# Shaping a nanobody against a Bifidobacterium KTSC domain-containing protein

A phenylalanine, presenting its aromatic ring from a helix, is the landmark of this site on a KTSC domain-containing protein from Bifidobacterium. Around it lie further helical residues, some acidic and some hydrophobic, and a strand near the start of the chain.

The target sequence is: MSNLLEANGLRLGYTAKTVTVVEPATGFKIVFNNDGTVRSNTFPDEALPLVKGYFKRSYPFVEDARAVDREYA

The starting nanobody is: EVQLVESGGGVVQPGGSLRLSCAASGFIFSNYAMSWVRQAPGKGPEWVSSIAGRSGSTLYADSVKGRFTISRDNSKNTLYLQMNSLRPEDTALYYCAKESLGGLGFDYSSQGTLVTVSS

Predicted structure:
Amino acid sequence: MSNLLEANGLRLGYTAKTVTVVEPATGFKIVFNNDGTVRSNTFPDEALPLVKGYFKRSYPFVEDARAVDREYA
Amino acid sequence: EVQLVESGGGVVQPGGSLRLSCAASGFIFSNYAMSWVRQAPGKGPEWVSSIAGRSGSTLYADSVKGRFTISRDNSKNTLYLQMNSLRPEDTALYYCAKESLGGLGFDYSSQGTLVTVSS
């Protein structure tokens, strides 16, 4: 899994099919499918709106990185 | 070789504005997300803002939202940070950083330019 962005205490990584958000300070982790559905999650329920919001706002960063990967793959 | 050279720091009064620039060379600028990071005296690094390479999407730390604006000009290989409504707690060494495409976070950063906000 490639790490792409580290912001607000969250680290964002991606594969061709998934996006992962990790909070290194706690070890909490959520894995999203490309369509935004959750594959797995260890974040507390009360944090989910913030983490999902972060996923949505950061997704263009993932799309850019995947596009570059395809051009140089 | 990758080079990042920032400028625009200085001393301003609270409520003032500064614009930082970061000139990039040695890589295809438009392929990479870029970030501003700051380090206040006696503290660890604090992420400020990021901008995606191709889409231009932006992210901001809560502490600077509404006051700072990140931008880039891919034709000039230059990253900018417009800082408005500056406060004493914004005093820090500011540096720009290049995001990695498959590695861990930042793989290169600049030396930094000092911003001092003091009355």

Residues are numbered sequentially along each chain, without an antibody numbering scheme. All structures and mutation effects here are computed predictions, not measurements.

At the start, the binder's Ala33, Ser50, Ala52 and Leu59 gather around the target's Phe61. The binder's Arg54 and Ser55 meet the target's Asp64, while its Asn31 reaches the target's Val68 and Tyr72. Each step mutates the working design, meaning the best binder so far.

## Step 1: asparagine 31 to phenylalanine

Following the mutation of asparagine 31 to phenylalanine, the complex is predicted to be far less stable. Asn31, in the first binding loop (CDR1), rests against the target's Val68 and hydrogen-bonds to its Tyr72. The variant has no reliable placement on the target, perhaps because the ring needs more room and cannot make that bond. Asparagine stays.

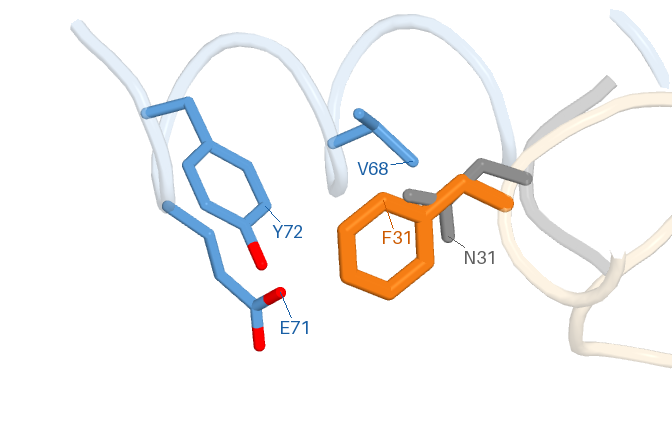
Asparagine 31 to phenylalanine, with the old side chain gray, the new one orange, and the target's Val68, Glu71 and Tyr72 blue. Only one of the repeated predictions is pictured each time, with dashes for its possible hydrogen bonds; a bond that most other predictions lack is treated as absent in the text.

## Step 2: serine 57 to alanine

With serine 57 changed to alanine, predicted affinity turns out higher. In the second loop (CDR2), Ser57 lies against the target's Pro60, whereas alanine contacts both Pro60 and Phe61. Shedding the hydroxyl probably suits these nonpolar rings. Ala57 enters the working design.

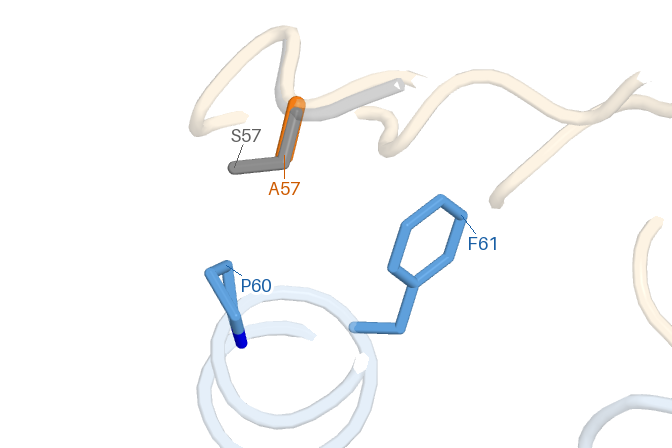
Serine 57 to alanine, beside the target's Pro60 and Phe61.

## Step 3: alanine 57 to leucine

In the alanine 57 to leucine variant, the binder's modelled hold is much weaker. Alanine's fit against the target's Pro60 and Phe61 gives way to an uncertain docking. Both side chains are nonpolar, so size is the likely problem, and alanine is kept.

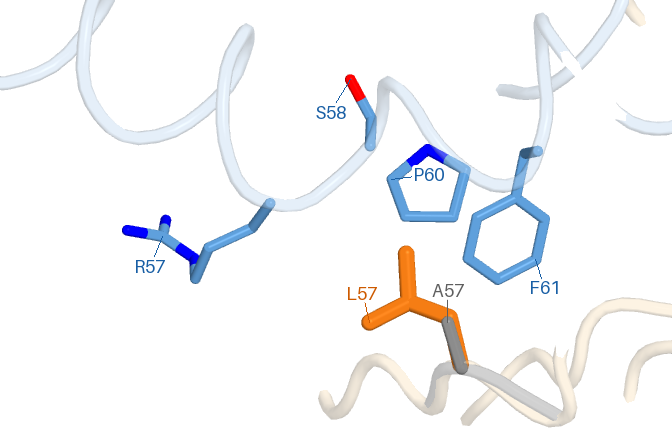
Alanine 57 to leucine, laid onto the earlier pose, with the target's Arg57, Ser58, Pro60 and Phe61.

## Step 4: arginine 54 to proline and alanine 57 to isoleucine

Within the binder, changing arginine 54 to proline and alanine 57 to isoleucine sharply decreases predicted affinity. Arg54 leans on the target's Asp64, shares a backbone hydrogen bond with it, and forms a salt bridge with the target's Glu71. No dependable complex emerges for the variant. Proline removes the charge and constrains the backbone, while isoleucine may crowd the target's Pro60 and Phe61. Either could be responsible, and neither is kept.

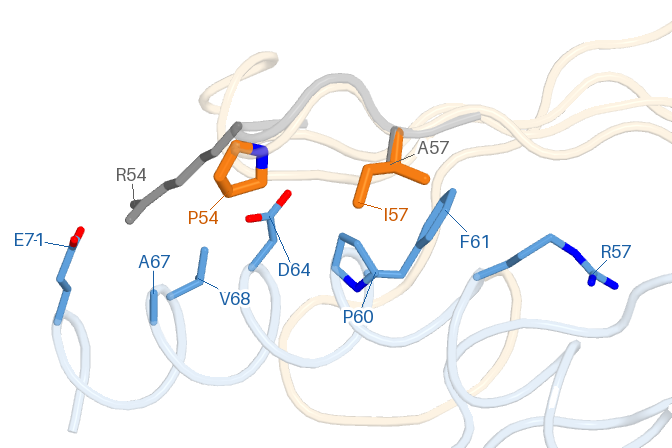
Arginine 54 to proline and alanine 57 to isoleucine, laid onto the earlier pose near the target's Pro60, Phe61, Asp64 and Glu71.

## Step 5: serine 55 to methionine

Computed scoring of serine 55 to methionine places it far below the working design. Ser55 holds the target's Asp64 through both backbone and side-chain hydrogen bonds. Methionine is longer and has no hydroxyl to offer the carboxylate, which may be why the variant finds no convincing position. Serine remains.

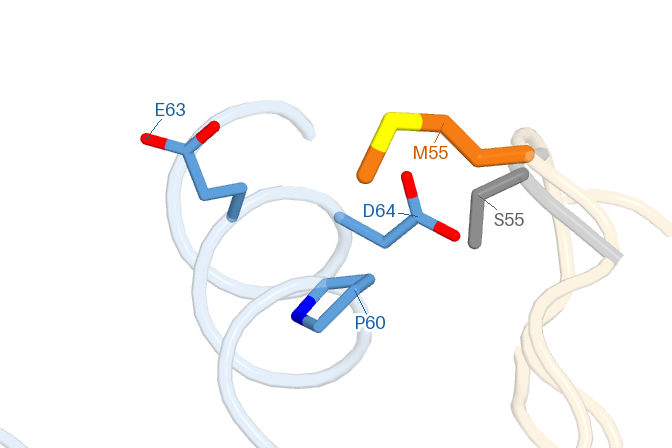
Serine 55 to methionine, with the target's Pro60, Glu63 and Asp64.

## Step 6: asparagine 31 to lysine and arginine 54 to histidine

After asparagine 31 goes to lysine and arginine 54 to histidine, the modelled complex is much less stable. In the working design, Asn31 touches the target's Val68, and Arg54 engages its Asp64 and Glu71. The variant's contacts are too uncertain to read. Histidine, shorter and mostly uncharged, would be a poor salt-bridge partner, but lysine may also contribute. Both are dropped.

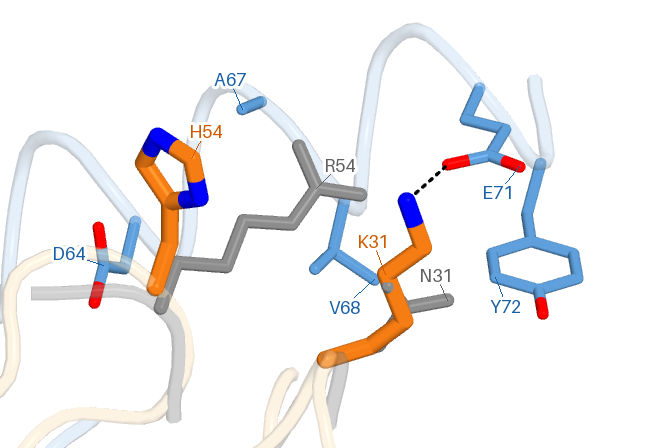
Asparagine 31 to lysine and arginine 54 to histidine, near the target's Asp64, Val68, Glu71 and Tyr72.

## Step 7: serine 50 to proline and leucine 101 to glutamate

Expected affinity after mutating serine 50 to proline and leucine 101 to glutamate turns out far lower. Ser50 sits against the target's Phe61, and Leu101, in the third loop (CDR3), currently meets the target's Asn3, Glu6 and Arg11. The variant cannot be placed with confidence. Proline might distort the strand leading into CDR2, and glutamate puts a charge where there was none. The pair is discarded.

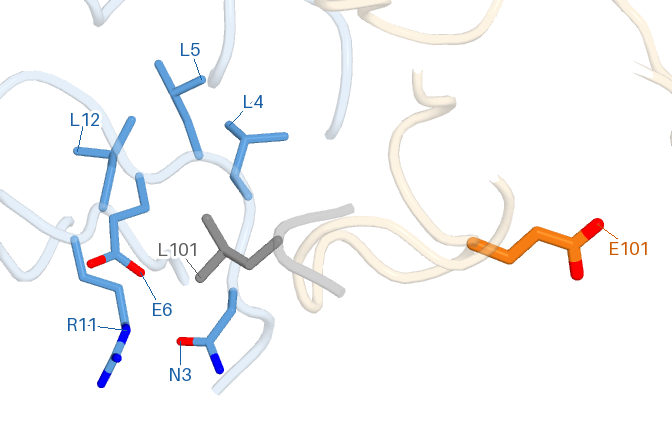
Leucine 101 to glutamate, laid onto the earlier pose, with target residues including Asn3, Glu6 and Arg11.

## Step 8: serine 50 to leucine

In the serine 50 to leucine variant, the predicted grip on the target is far weaker. Serine already reaches the target's Phe61, and with leucine no clear binding arrangement appears. There is probably little spare room beside the ring, even for a hydrophobic group. Ser50 stays.

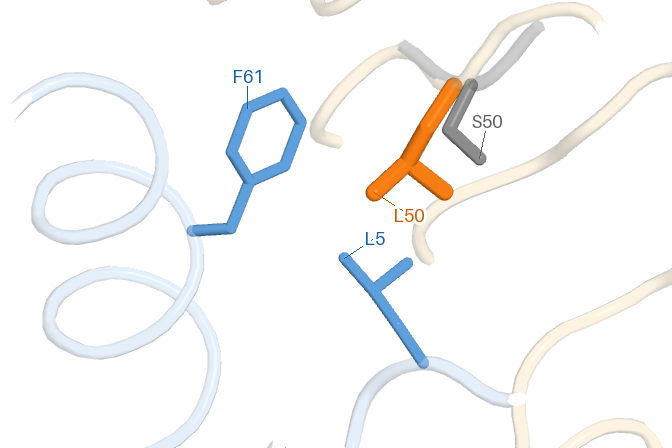
Serine 50 to leucine, beside the target's Leu5 and Phe61.

## Step 9: leucine 101 to glutamate

On its own, the leucine 101 to glutamate change decreases the binder's predicted affinity. Leucine's contacts with the target's Asn3, Glu6 and Arg11 disappear, and glutamate finds no lasting partner, though the binder's Arg54 gains contact with the target's Val68. Lost packing or repulsion from Glu6 could explain the decline. It is milder than in step 7, suggesting that proline does additional harm there. Leucine is retained.

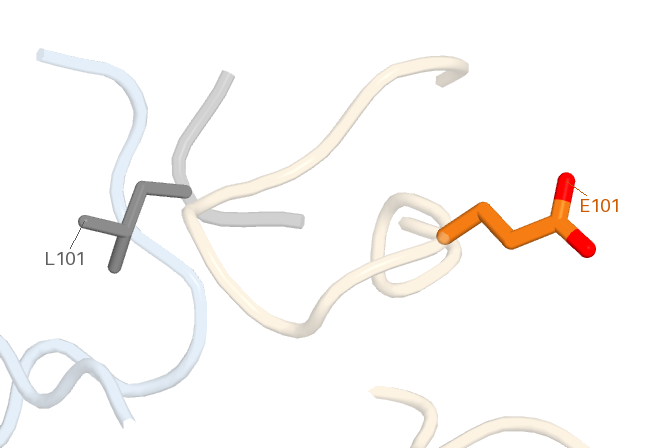
Leucine 101 to glutamate, with the old binder laid onto the new pose and no target residue near enough to draw.

## Step 10: arginine 54 to aspartate

The prediction for arginine 54 to aspartate puts it far below the working design. Arginine's links to the target's Asp64 and Glu71 give way to an unresolved interface. A short acid would be expected to repel both carboxylates, and every replacement tried here so far gives up the long, positive side chain. Arg54 is kept.

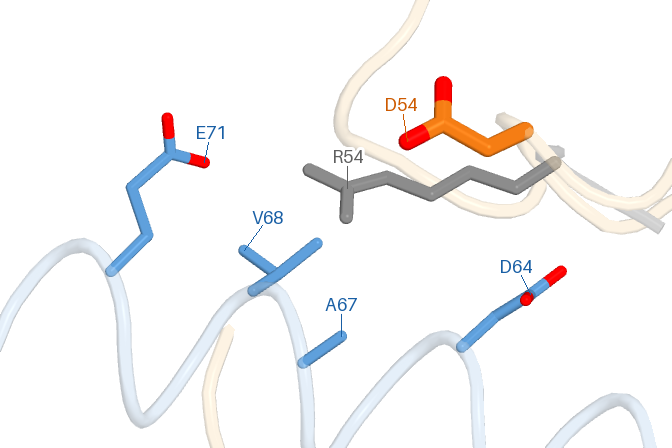
Arginine 54 to aspartate, with the target's Asp64, Ala67, Val68 and Glu71.

## Step 11: glycine 53 to alanine

Following the mutation of glycine 53 to alanine, the complex is predicted to be more stable. Glycine only grazes the target's Asp64, while alanine makes a backbone hydrogen bond with it. The binder's Asn31 also settles against the target's Tyr72, although Arg54 loses its packing against Asp64. A methyl group cannot make the new bond itself, so it may act by steadying the loop in a suitable shape. Ala53 is carried forward.

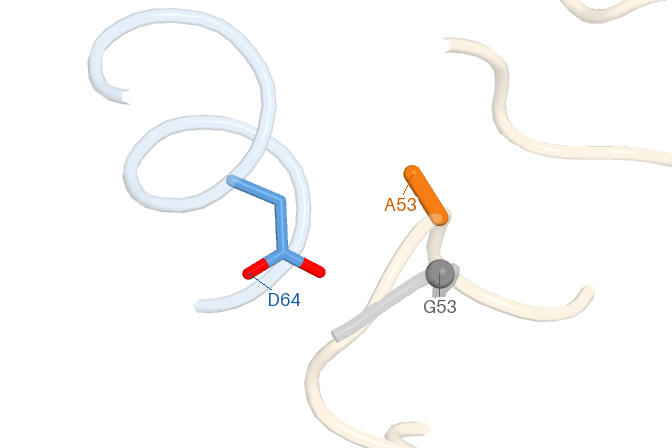
Glycine 53 to alanine, next to the target's Asp64.

## Step 12: serine 55 to threonine and glycine 102 to phenylalanine

With serine 55 changed to threonine and glycine 102 to phenylalanine, computed affinity turns out much lower. Gly102 just brushes the target's Glu6, whereas phenylalanine lies along its strand from Asn3 to Glu6. Thr55 touches the target's Pro60 but loses serine's hydrogen bonds to Asp64.

Elsewhere, the binder's Tyr32 replaces Asn31 against the target's Val68, and Asn31 also leaves Tyr72. The target's Asn8 trades contact with the binder's Trp47 for backbone hydrogen bonds with its Tyr60 and Asp62. The losses at Asp64 may outweigh all the new contacts, though the mutations are not separated. Neither is adopted.

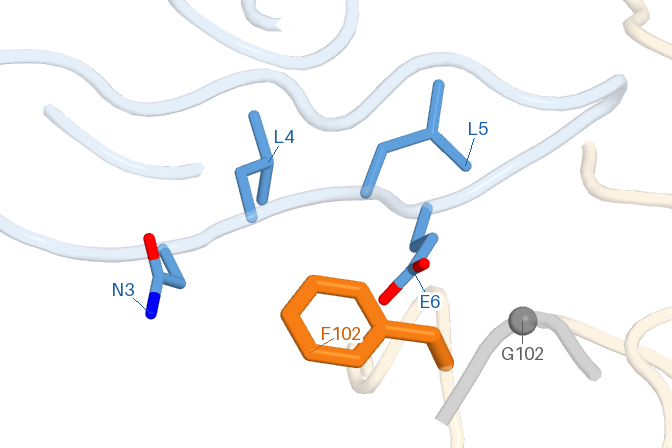
Glycine 102 to phenylalanine, with the target's Asn3, Leu4, Leu5 and Glu6.

## Step 13: serine 100 to glycine and glycine 102 to arginine

In the variant taking serine 100 to glycine and glycine 102 to arginine, the binder's modelled hold is stronger. Position 100 shifts from skimming the target's Leu4 and Leu5 to skimming Asn3 and Leu4. Position 102 loses its faint touch on the target's Glu6 and has no consistent partner. These contacts do not explain the gain, but the binder's Glu99 now rests on the target's Leu5, hinting that CDR3 has rearranged. Both mutations join the working design.

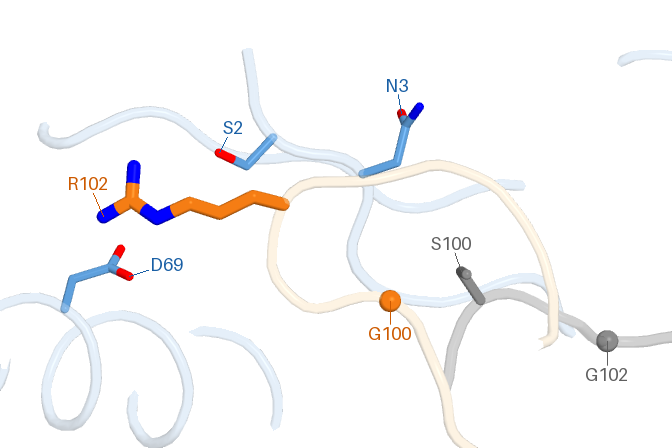
Serine 100 to glycine and glycine 102 to arginine, with the old binder laid onto the new pose, near the target's Ser2, Asn3 and Asp69.

## Step 14: isoleucine 51 to leucine and threonine 58 to serine

Changing isoleucine 51 to leucine and threonine 58 to serine greatly decreases expected affinity. Both original residues have only glancing contact with the target's Phe61, which Leu51 keeps and Ser58 loses. Farther away, the binder's Ser55 loses its backbone bond to the target's Asp64, and its Asn31 and Trp47 part from the target's Val68 and Asn8, respectively. New packing of the binder's Tyr32 on Val68 and Arg54 on Asp64 apparently does not compensate. These conservative swaps may disturb the support beneath CDR2, and they are set aside.

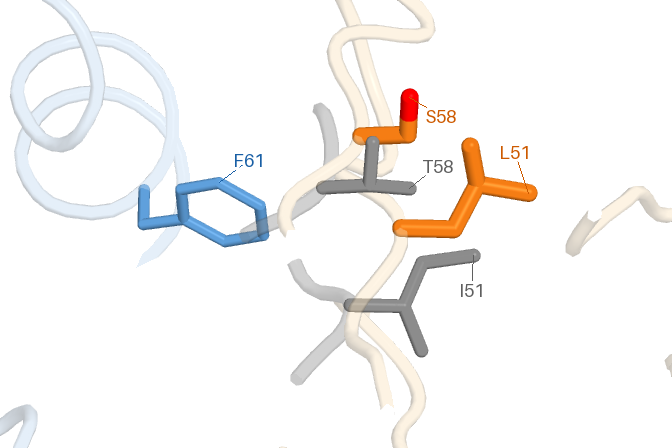
Isoleucine 51 to leucine and threonine 58 to serine, with the target's Phe61.

## Step 15: alanine 52 to valine and threonine 58 to methionine

Computed scoring of alanine 52 to valine with threonine 58 to methionine places the pair far below the working design. Ala52 sits directly against the target's Phe61, while Thr58 hardly reaches it. The variant yields no trustworthy docking. Valine may crowd the ring, or losing threonine may unsettle the loop. Both mutations are left behind.

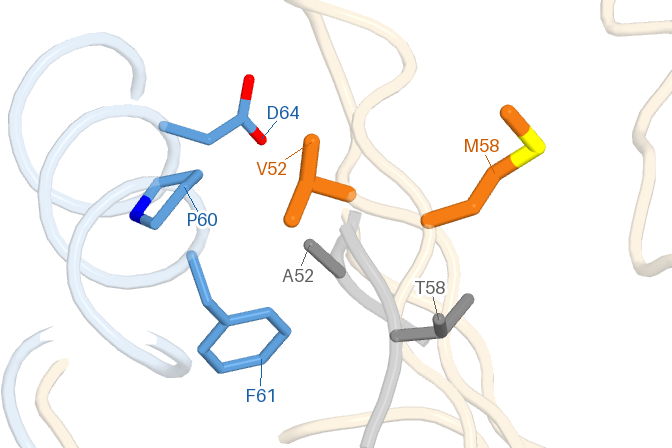
Alanine 52 to valine and threonine 58 to methionine, near the target's Pro60, Phe61 and Asp64.

## Step 16: serine 55 to glycine and leucine 101 to isoleucine

Once serine 55 goes to glycine and leucine 101 to isoleucine, the predicted complex is far less stable. Gly55 keeps none of serine's bonds to the target's Asp64. Leu101 by now has no persistent contact, and isoleucine only grazes the target's Asn3. The binder gains packing from Ser50 to the target's Leu5, and from Ala52 and Arg54 to Asp64. The missing hydrogen bonds seem the likelier cause, though isoleucine may share the blame. Neither mutation is kept.

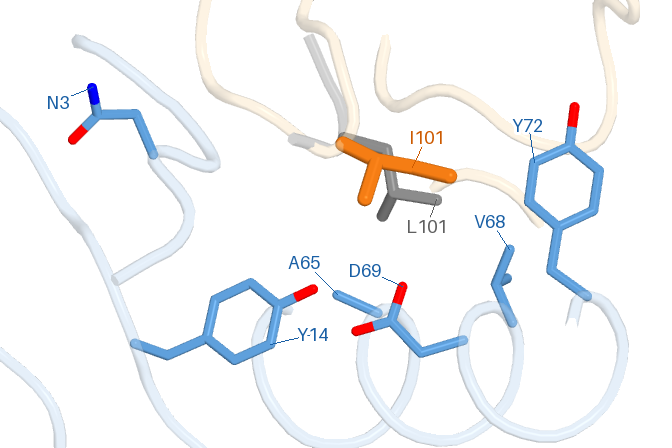
Leucine 101 to isoleucine, with target residues including Asn3, Tyr14, Val68 and Tyr72.

## Step 17: isoleucine 28 to proline and leucine 59 to valine

Predicted affinity after mutating isoleucine 28 to proline and leucine 59 to valine turns out far lower. Ile28 lightly touches the target's Tyr72, and Leu59 lies against its Arg57 and Phe61. The variant's position on the target is uncertain. Valine may fall short of leucine's partners, or proline may reshape CDR1. The working design is unchanged.

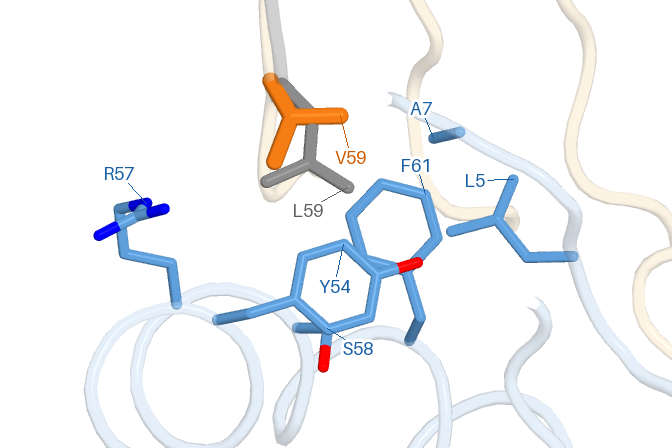
Leucine 59 to valine, laid onto the earlier pose, with target residues including Leu5, Arg57 and Phe61.

## The final design and what the target wants

The best design overall comes from step 13 and is predicted to bind far better than the start, with a confidently modelled interface. It carries glycine 53 to alanine, serine 57 to alanine, serine 100 to glycine and glycine 102 to arginine.

Its sequence is: EVQLVESGGGVVQPGGSLRLSCAASGFIFSNYAMSWVRQAPGKGPEWVSSIAARSGATLYADSVKGRFTISRDNSKNTLYLQMNSLRPEDTALYYCAKEGLRGLGFDYSSQGTLVTVSS

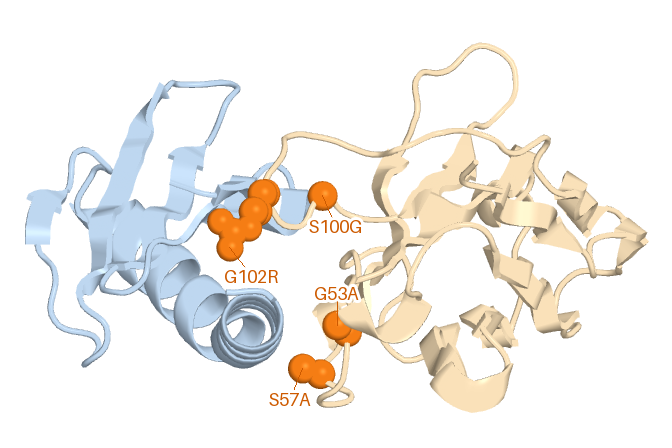
The whole final complex, with the target pale blue, the binder pale orange, and side chains that differ from the start as orange spheres.

The predictions favor a close fit around the target's Phe61, built from the binder's small Ala33, Ser50, Ala52 and Ala57, with Leu59 alongside. The acidic part of the site calls for polar partners: the binder's Ala53, Arg54 and Ser55 all make backbone hydrogen bonds with the target's Asp64, Ser55 adds its hydroxyl, and Arg54 extends a positive charge to the target's Glu71.

At the edges, the binder's compact, polar Asn31 meets the target's Val68 and Tyr72, its Trp47 covers the target's Ala7 and Asn8, and its Glu99 rests on the target's Leu5. In CDR3, Gly100 and Arg102 are favored as a pair, probably through an indirect effect.

The predictions argue against bulk at binder positions 31, 50 and 57, acids at 54 and 101, and replacing Ser55. Changes at 28, 51, 52, 58 and 59 also warrant caution, though they are seen only in pairs. Near the core of this site, the favored changes are as small as a hydroxyl removed or a methyl added.